Nanobody substitutions against Mycobacterium tuberculosis FtsE

Target, the cell division ATP-binding protein FtsE: MMITLDHVTKQYKSSARPALDDINVKIDKGEFVFLIGPSGSGKSTFMRLLLAAETPTSGDVRVSKFHVNKLRGRHVPKLRQVIGCVFQDFRLLQQKTVYDNVAFALEVIGKRTDAINRVVPEVLETVGLSGKANRLPDELSGGEQQRVAIARAFVNRPLVLLADEPTGNLDPETSRDIMDLLERINRTGTTVLMATHDHHIVDSMRQRVVELSLGRLVRDEQRGVYGMDR

Starting nanobody, numbered sequentially along the chain: EVQLVESGGGLVQPGGSLRLSCAASGFTFETVLTGWFRQAPGQEREFVAAIVLKDGDTDYSDSAEGRFTISRDNAKNTVYLQMNSLKPEDTGVYFCARDLLFGGLGGYEVWGQGTQVTVSS

The predicted pose of the binder on its target:
């Protein structure tokens, strides 16, 4: 197993209803899984639990060999080294170039400059950004910014890639290009979990679908589509 | 620009106390963790304590447990380390560090310049 939620409930003190209510999910190594559901269904909370950005009210969260909700502060960095993240708003460091945004992921884990200088150009080529290494994020299209974020998330070769609405700010053709890239990353053995509202992407790819509604898991379907029996 | 600035270090006698501060500025992304680390001359940097900013959950090294207390003031974007019953072996440069919640970046991405703590016998 790569990801396990075992009877996971998360209730915020300010809310009368749990954001997640008794969630049971197991995701194997190398899977590509869509996490779907309406706004407020619990998708963001689900992903934040995997990152140890939230602690469950009850239940157990496991990623690879990590018992995530039992990790203490000194050990959370080790978990995050095996998880890459891509967000709808890209979260690029605006004062750093394309090269430097990707290199940052290696610098924070102590890689040597000569290793960084070999690896970053390779990852930039993989995501289709050769020739743009010296650009700043505000000089890039949304699709190009997302490719930088994917490069940064992938440069450390994570076990899991979490994508939170990675195409939400992109036009349909650019979105297909980003999805092709994520699929290629998945084929290298990386487990991918993608939260999305994009019906067309989900329907076209026919991957596993895990659906949340009002904090509850309401569907877990191999080769699923966004809607039921349309 | 993200920045962490430590303060509160100094010279203290064994058995004394110091309170370190770590002031954060320029963080535009969510952060989860702040940690304290220390480095004595000729030694590698070692973990001292950490706090989860949102819920206040804490973690301590064996050498800090029972003597040091990490706390936060989210309104001031500041984390503190209260160090009591100080020993000469606590001497070193104390650094604070904070995550940038990006995933896959290794956890503690931003580091301060450090503040010197000297416990002289």
């Amino acid at each position: 197993m790569m990801i396990t939620l075992d009877h996971v409930t998360k209730q915020y003190k300010s809310s009368a209803r749990p954001a997640l209510d008794d969630i049971n999910v197991k995701i194997d190594k190398g899977e590509f899984v869509f996490l779907i559901g309406p706004s407020g269904s619990g998708k963001s909370t689900f992903m934040r639990l995997l990152l140890a950005a939230e602690t469950p009210t009850s239940g157990d969260v496991r990623v690879s060999k990590f018992h995530v909700n039992k990790l203490r502060g000194r050990h959370v960095p080790k978990l995050r080294q095996v998880i890459g993240c891509v967000f709808q708003d890209f979260r690029l460091l605006q004062q750093k170039t394309v090269y430097d945004n990707v290199a940052f992921a290696l610098e924070v884990i102590g890689k040597r400059t000569d290793a960084i200088n070999r690896v970053v150009p390779e990852v930039l080529e993989t995501v289709g950004l050769s020739g743009k290494a010296n650009r700043l994020p505000d000089e890039l299209s949304g699709g190009e910014q997302q490719r930088v974020a994917i490069a940064r998330a992938f440069v450390n070769r994570p076990l899991v890639l979490l994508a939170d609405e990675p195409t939400g700010n992109l036009d349909p053709e650019t979105s297909r290009d980003i999805m092709d890239l994520l699929e290629r990353i998945n084929r290298t053995g990386t487990t991918v979990l993608m939260a999305t509202h994009d019906h067309h992407i989900v329907d076209s790819m026919r991957q596993r679908v895990v659906e949340l509604s009002l904090g509850r898991l309401v569907r877990d379907e191999q080769r699923g589509v966004y809607g039921m029996d349309r | 620009e993200v920045q962490l600035v430590e303060s509160g270090g100094g010279l203290v006698q064994p058995g004394g106390s110091l309170r370190l501060s770590c002031a954060a500025s320029g963080f535009t992304f969510e952060t989860v963790l702040t940690g304290w680390f220390r480095q004595a001359p000729g030694q590698e940097r070692e973990f001292v304590a950490a706090i989860v900013l949102k819920d206040g959950d804490t973690d301590y090294s064996d050498s800090a447990e029972g003597r040091f207390t990490i706390s936060r003031d989210n309104a001031k974007n500041t984390v503190y380390l209260q160090m009591n019953s100080l020993k000469p072996e606590d001497t070193g440069v104390y650094f604070c560090a904070r995550d940038l919640l990006f995933g896959g970046l290794g956890g503690y991405e931003v580091w301060g310049q450090g503040t010197q703590v000297t416990v002289s016998s």

All structures and effects on binding were computed from modelled interfaces, not measured.

Step 1. Changing F to Y at position 29 in CDR1 and D to T at position 55 in CDR2 left the ranking about the same. Y29 still lay against target R91, and it also touched and hydrogen-bonded to target D89. Binder position 55 only grazed the target either way. Contacts lost in CDR3 may have offset the gain, and the starting design remained the template.

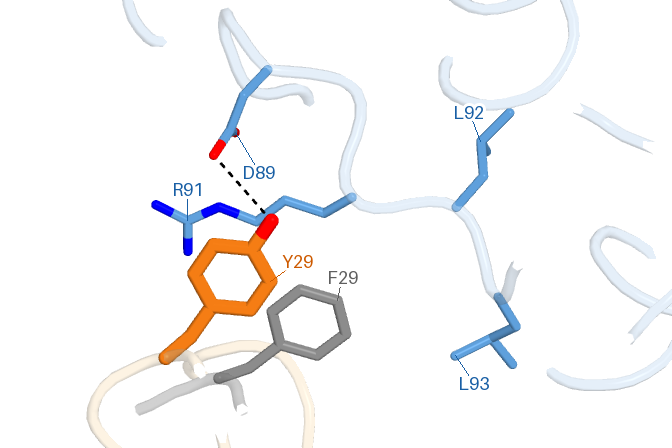
F (gray) to Y (orange) at position 29, with target D89, R91, L92 and L93 in blue. Here and below, any dashes link polar atoms that lie close in one sampled model; the text follows the consensus of the predictions, so the two can differ.

Step 2. The substitution of F to W at position 102 in CDR3 ranked lower and was dropped. Both rings rested on target R91, L93 and R152, so the larger one found no new partner, while binder K54 lost its packing against target E54.

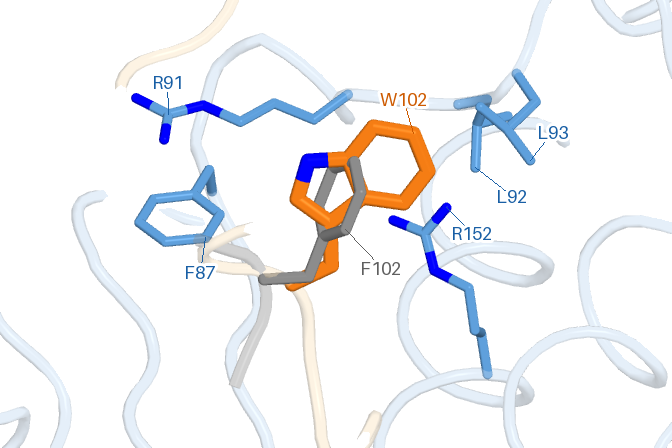
F to W at position 102, with target R91, L93 and R152.

Step 3. In CDR3, L to Y at position 101 with Y to W at position 108 made little difference to predicted binding. Position 101 traded target L51 and A53 for F87, R91 and R152, hydrogen-bonding to the last, while either ring at 108 met target P77. Binder F29 and F102 lost contacts with those arginines, suggesting that contacts were merely redistributed. The template stood.

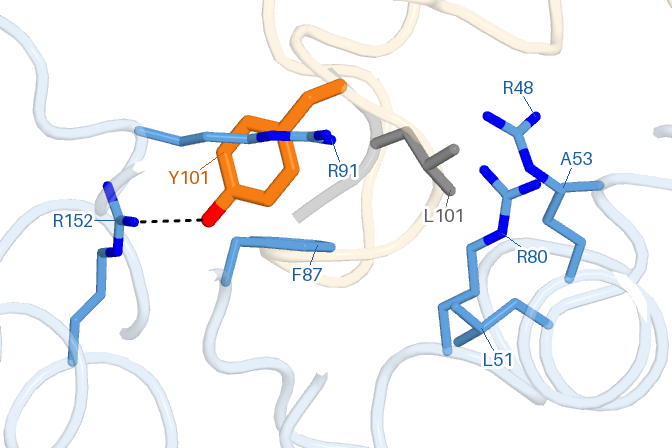
L to Y at position 101, with target L51, A53, F87, R91 and R152.

Step 4. With G to W at position 103 in CDR3, the design ranked about level with the template, which was retained. Glycine had only brushed target I83, G84 and C85, whereas tryptophan lay against R91 and L93 and hydrogen-bonded to the R91 backbone. The pose shifted, however, and binder F29 and V32 lost their original packing, perhaps cancelling the benefit.

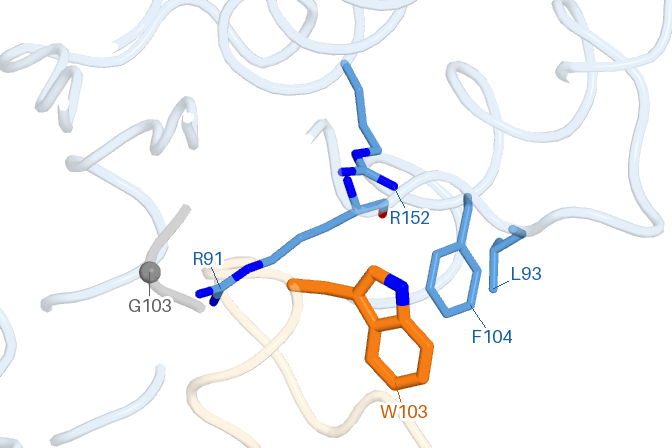
G to W at position 103 near target R91 and L93, with the old binder laid onto the new pose.

Step 5. The calculation strongly disfavored E to D at position 109 in CDR3, and it was discarded. Glutamate had packed against target F104 and V108, but the aspartate variant could not be placed reliably. Since the charge was unchanged, side-chain length or an effect on loop shape probably mattered.

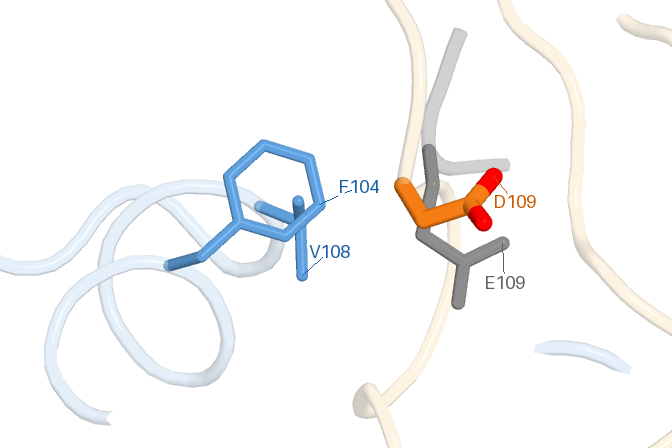
E to D at position 109, with target F104 and V108.

Step 6. Pairing L to R at position 33 in CDR1 with T to Q at position 58 in CDR2 weakened the modelled interaction. Leucine's nonpolar contact with target V76 gave way to a hydrogen bond to the A52 backbone and a possibly repulsive approach to R80. Binder position 58 also lost its backbone hydrogen bond to target R72. Either substitution could have been responsible, and neither was kept.

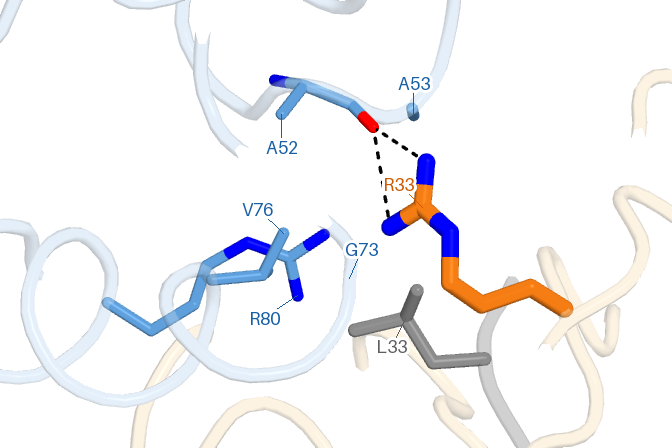
L to R at position 33, with target A52, V76 and R80.

Step 7. Together, F to L at position 102 and E to D at position 109 ranked far lower and were set aside. The original CDR3 residues had covered target R91, L93, R152, F104 and V108, but the variant had no dependable pose. Because D109 alone had been so costly, the leucine could not be judged.

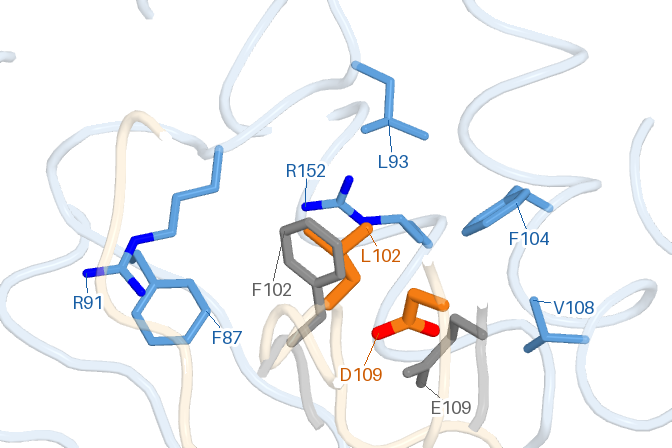
F to L at position 102 and E to D at position 109, with target R91, L93, F104, V108 and R152.

Step 8. In CDR1, E to F at position 30 with V to Y at position 32 was predicted to impair binding severely. E30 had formed a salt bridge with target R48, and V32 had sat against target A53. Lost charge pairing or added bulk could have been the cause, but the new pose was too uncertain to tell. The template was unchanged.

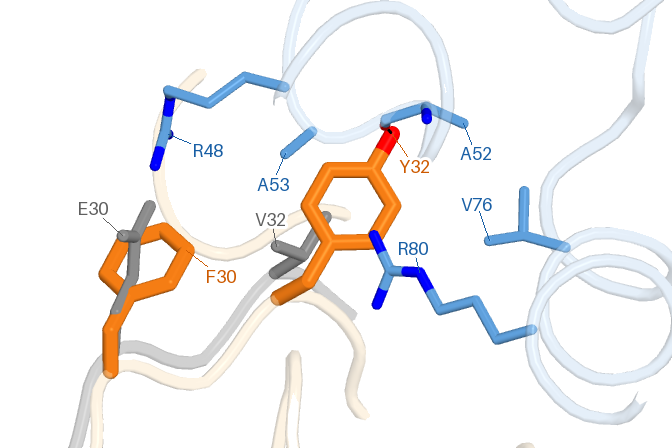
E to F at position 30 and V to Y at position 32, with target R48, A53 and R80.

Step 9. Combining F to Y at position 29 with L to P at position 105 in CDR3 strengthened the modelled interaction, and both entered the template. Position 29 stayed against target R91. Leucine had touched target F104, A105 and R152, whereas proline met A105 and N156. Some contacts were lost elsewhere, but hydrogen bonds appeared from binder D55 to target T55 and from the binder's L100 backbone to target R80. Proline may have steadied the loop, though its contribution was not isolated.

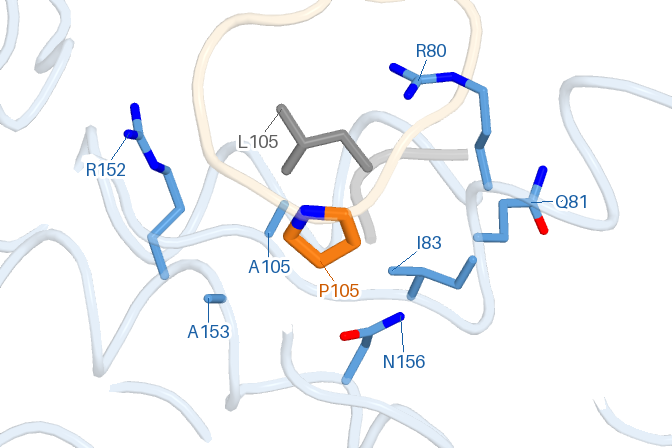
L to P at position 105, with target A105, R152 and N156.

Step 10. Changing K to S at position 54 in CDR2 had no clear effect on the ranking and was not carried forward. Lysine had lain along target A53, E54 and T55, hydrogen-bonding to T55. Serine bonded to the target's A53 backbone instead, apparently an even exchange.

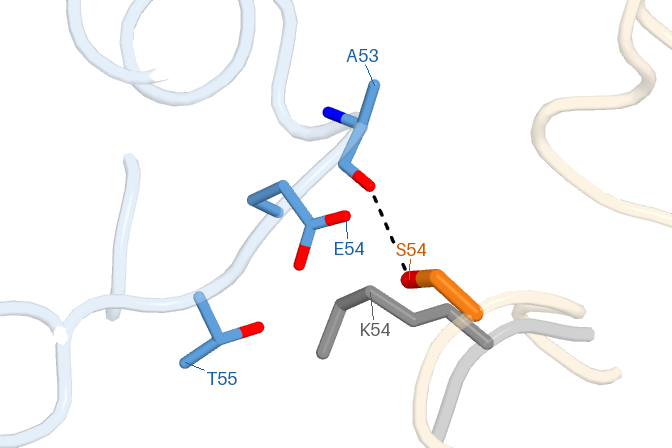
K to S at position 54, with target A53, E54 and T55.

Step 11. The substitution of G to F at position 104 in CDR3 was disfavored by the calculation, so glycine stayed. Where glycine had made little contact, the ring reached the target's F104, A105, V108 and R152. Yet binder F102 lost contact with target F104, and binder D55 lost its hydrogen bond to target T55. The new ring may have competed for a surface already occupied.

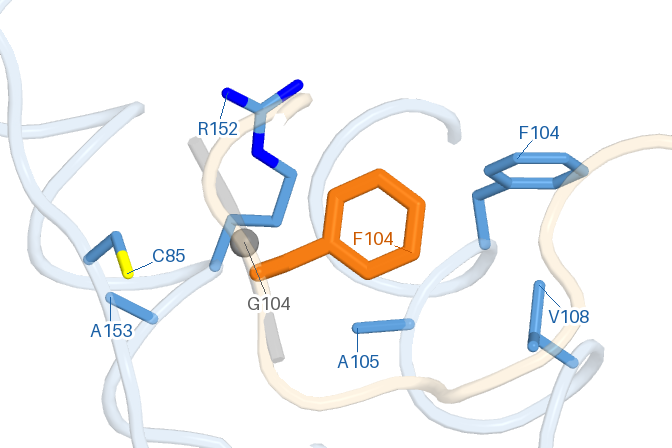
G to F at binder position 104, with target F104, A105, V108 and R152.

Step 12. In CDR3, D to L at position 99 was predicted to improve binding and joined the template. A salt bridge with target R80 was replaced by packing against P77 and R80, while binder V32 and L101 gained contact with target A53. The proline ring and the arginine's hydrocarbon stem seemed to suit a nonpolar partner better than a charged one.

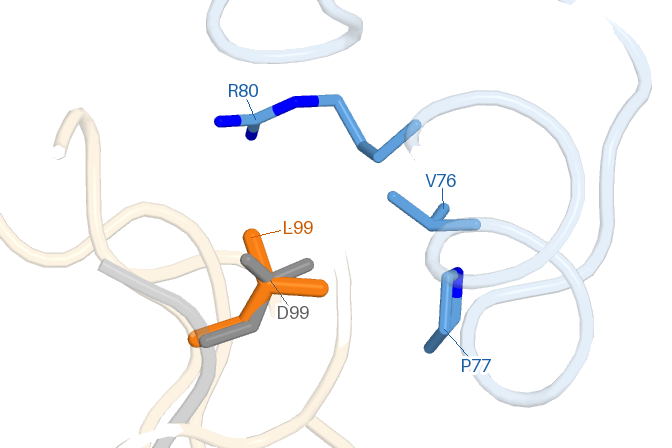
D to L at position 99, with target V76, P77 and R80.

Step 13. With L to W at position 101, the modelled interaction became much weaker, and leucine was retained. It had nestled against target L51 and A53, with its backbone hydrogen-bonded to R91. Tryptophan yielded no trustworthy pose. Since tyrosine had been tolerated in step 3, on an earlier template, the larger double ring may have exceeded the available room.

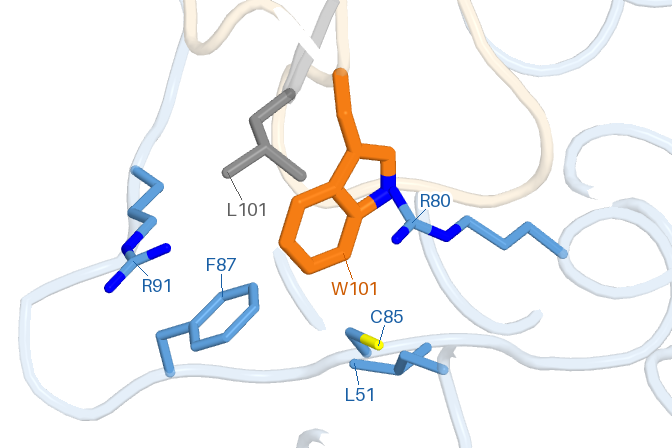
L to W at position 101 near target L51, F87 and R91, with the old binder laid onto the new pose.

Step 14. A variant carrying P to G at position 105 and E to D at position 109 ranked far lower and was dropped. Glycine only skimmed target Q81 and N156, where proline had packed, and binder L101 lost its contacts with target L51, A53 and R91. D109 still reached target F104, so short reach alone seemed an incomplete explanation. Either substitution may have disturbed CDR3.

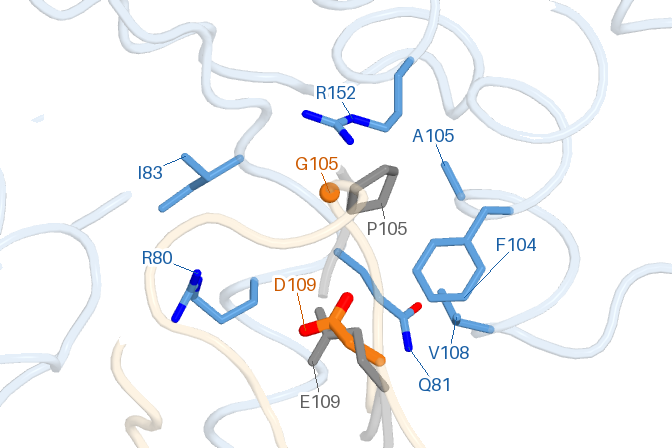
P to G at position 105 and E to D at position 109, with target Q81, F104 and V108.

Step 15. On the template now carrying L99, K to S at position 54 was favored by the calculation and was kept. Here lysine had formed a salt bridge with target E54 but also sat near the positive R48. Serine preserved packing against target E54 and hydrogen-bonded to T55. Relief of a repulsion absent from the template in step 10 could explain the different outcomes.

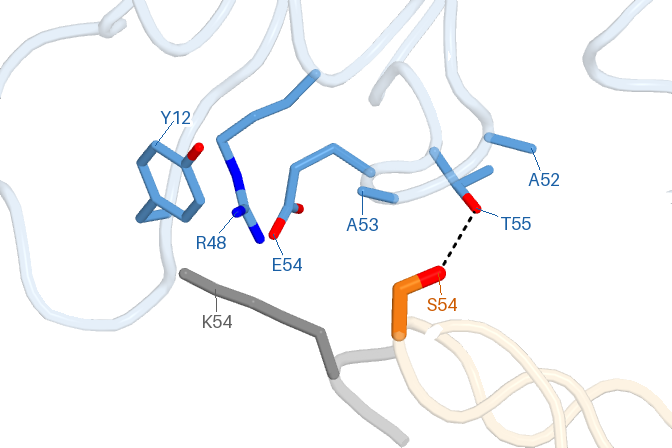
K to S at position 54, with target R48, E54 and T55.

Step 16. Reverting Y to F at position 29 weakened the modelled interaction, so tyrosine remained. Both rings lay against target R91, but binder S54 and D55 lost contacts with target T55. The hydroxyl therefore seemed useful in this template, although the contacts at position 29 did not explain why.

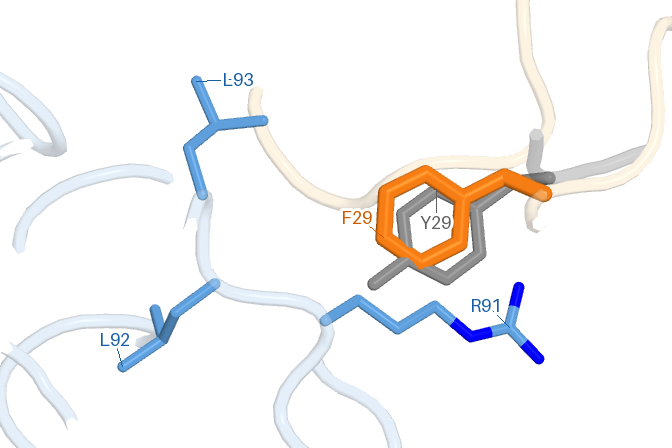
Y to F at position 29, with target R91, L92 and L93.

The best design came from step 15, carried Y29, S54, L99 and P105, and ranked far higher than the start: EVQLVESGGGLVQPGGSLRLSCAASGFTYETVLTGWFRQAPGQEREFVAAIVLSDGDTDYSDSAEGRFTISRDNAKNTVYLQMNSLKPEDTGVYFCARLLLFGGPGGYEVWGQGTQVTVSS

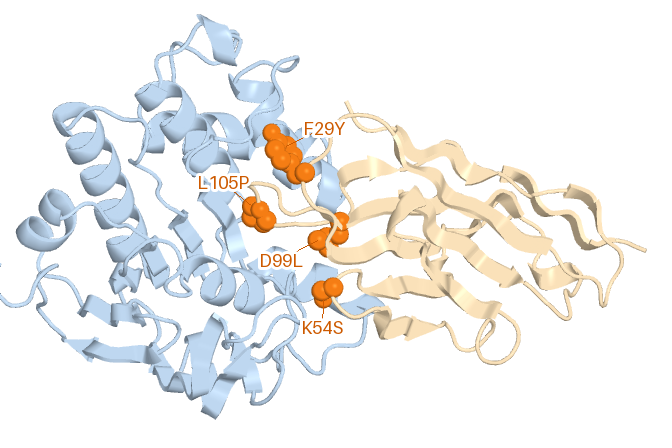
The whole final complex, with the target pale blue, the binder pale orange and side chains that differ from the start as orange spheres.

The predictions favored a largely nonpolar CDR3: leucine at 99 against target P77 and R80, leucine at 101 against L51 and A53, and phenylalanine at 102 against L93, F104 and R152. Proline at 105, beside target Q81, A153 and N156, belonged to the favored combination but was never tested alone. Glutamate at 109 lay against target F104, and every variant with aspartate there ranked far lower.

Outside CDR3, the calculation preferred tyrosine at 29 against target R91 and, once L99 was present, a small polar serine at 54 beside target E54 and T55. The best model also retained salt bridges from binder E30 to target R48 and from binder D59 to target R74, with D59 reaching R72 as well.

Extra bulk brought no predicted gain: tryptophan at binder positions 101 or 102 and phenylalanine at 104 were disfavored. The predictions also argued against the paired aromatics at 30 and 32, and against arginine at 33 combined with glutamine at 58.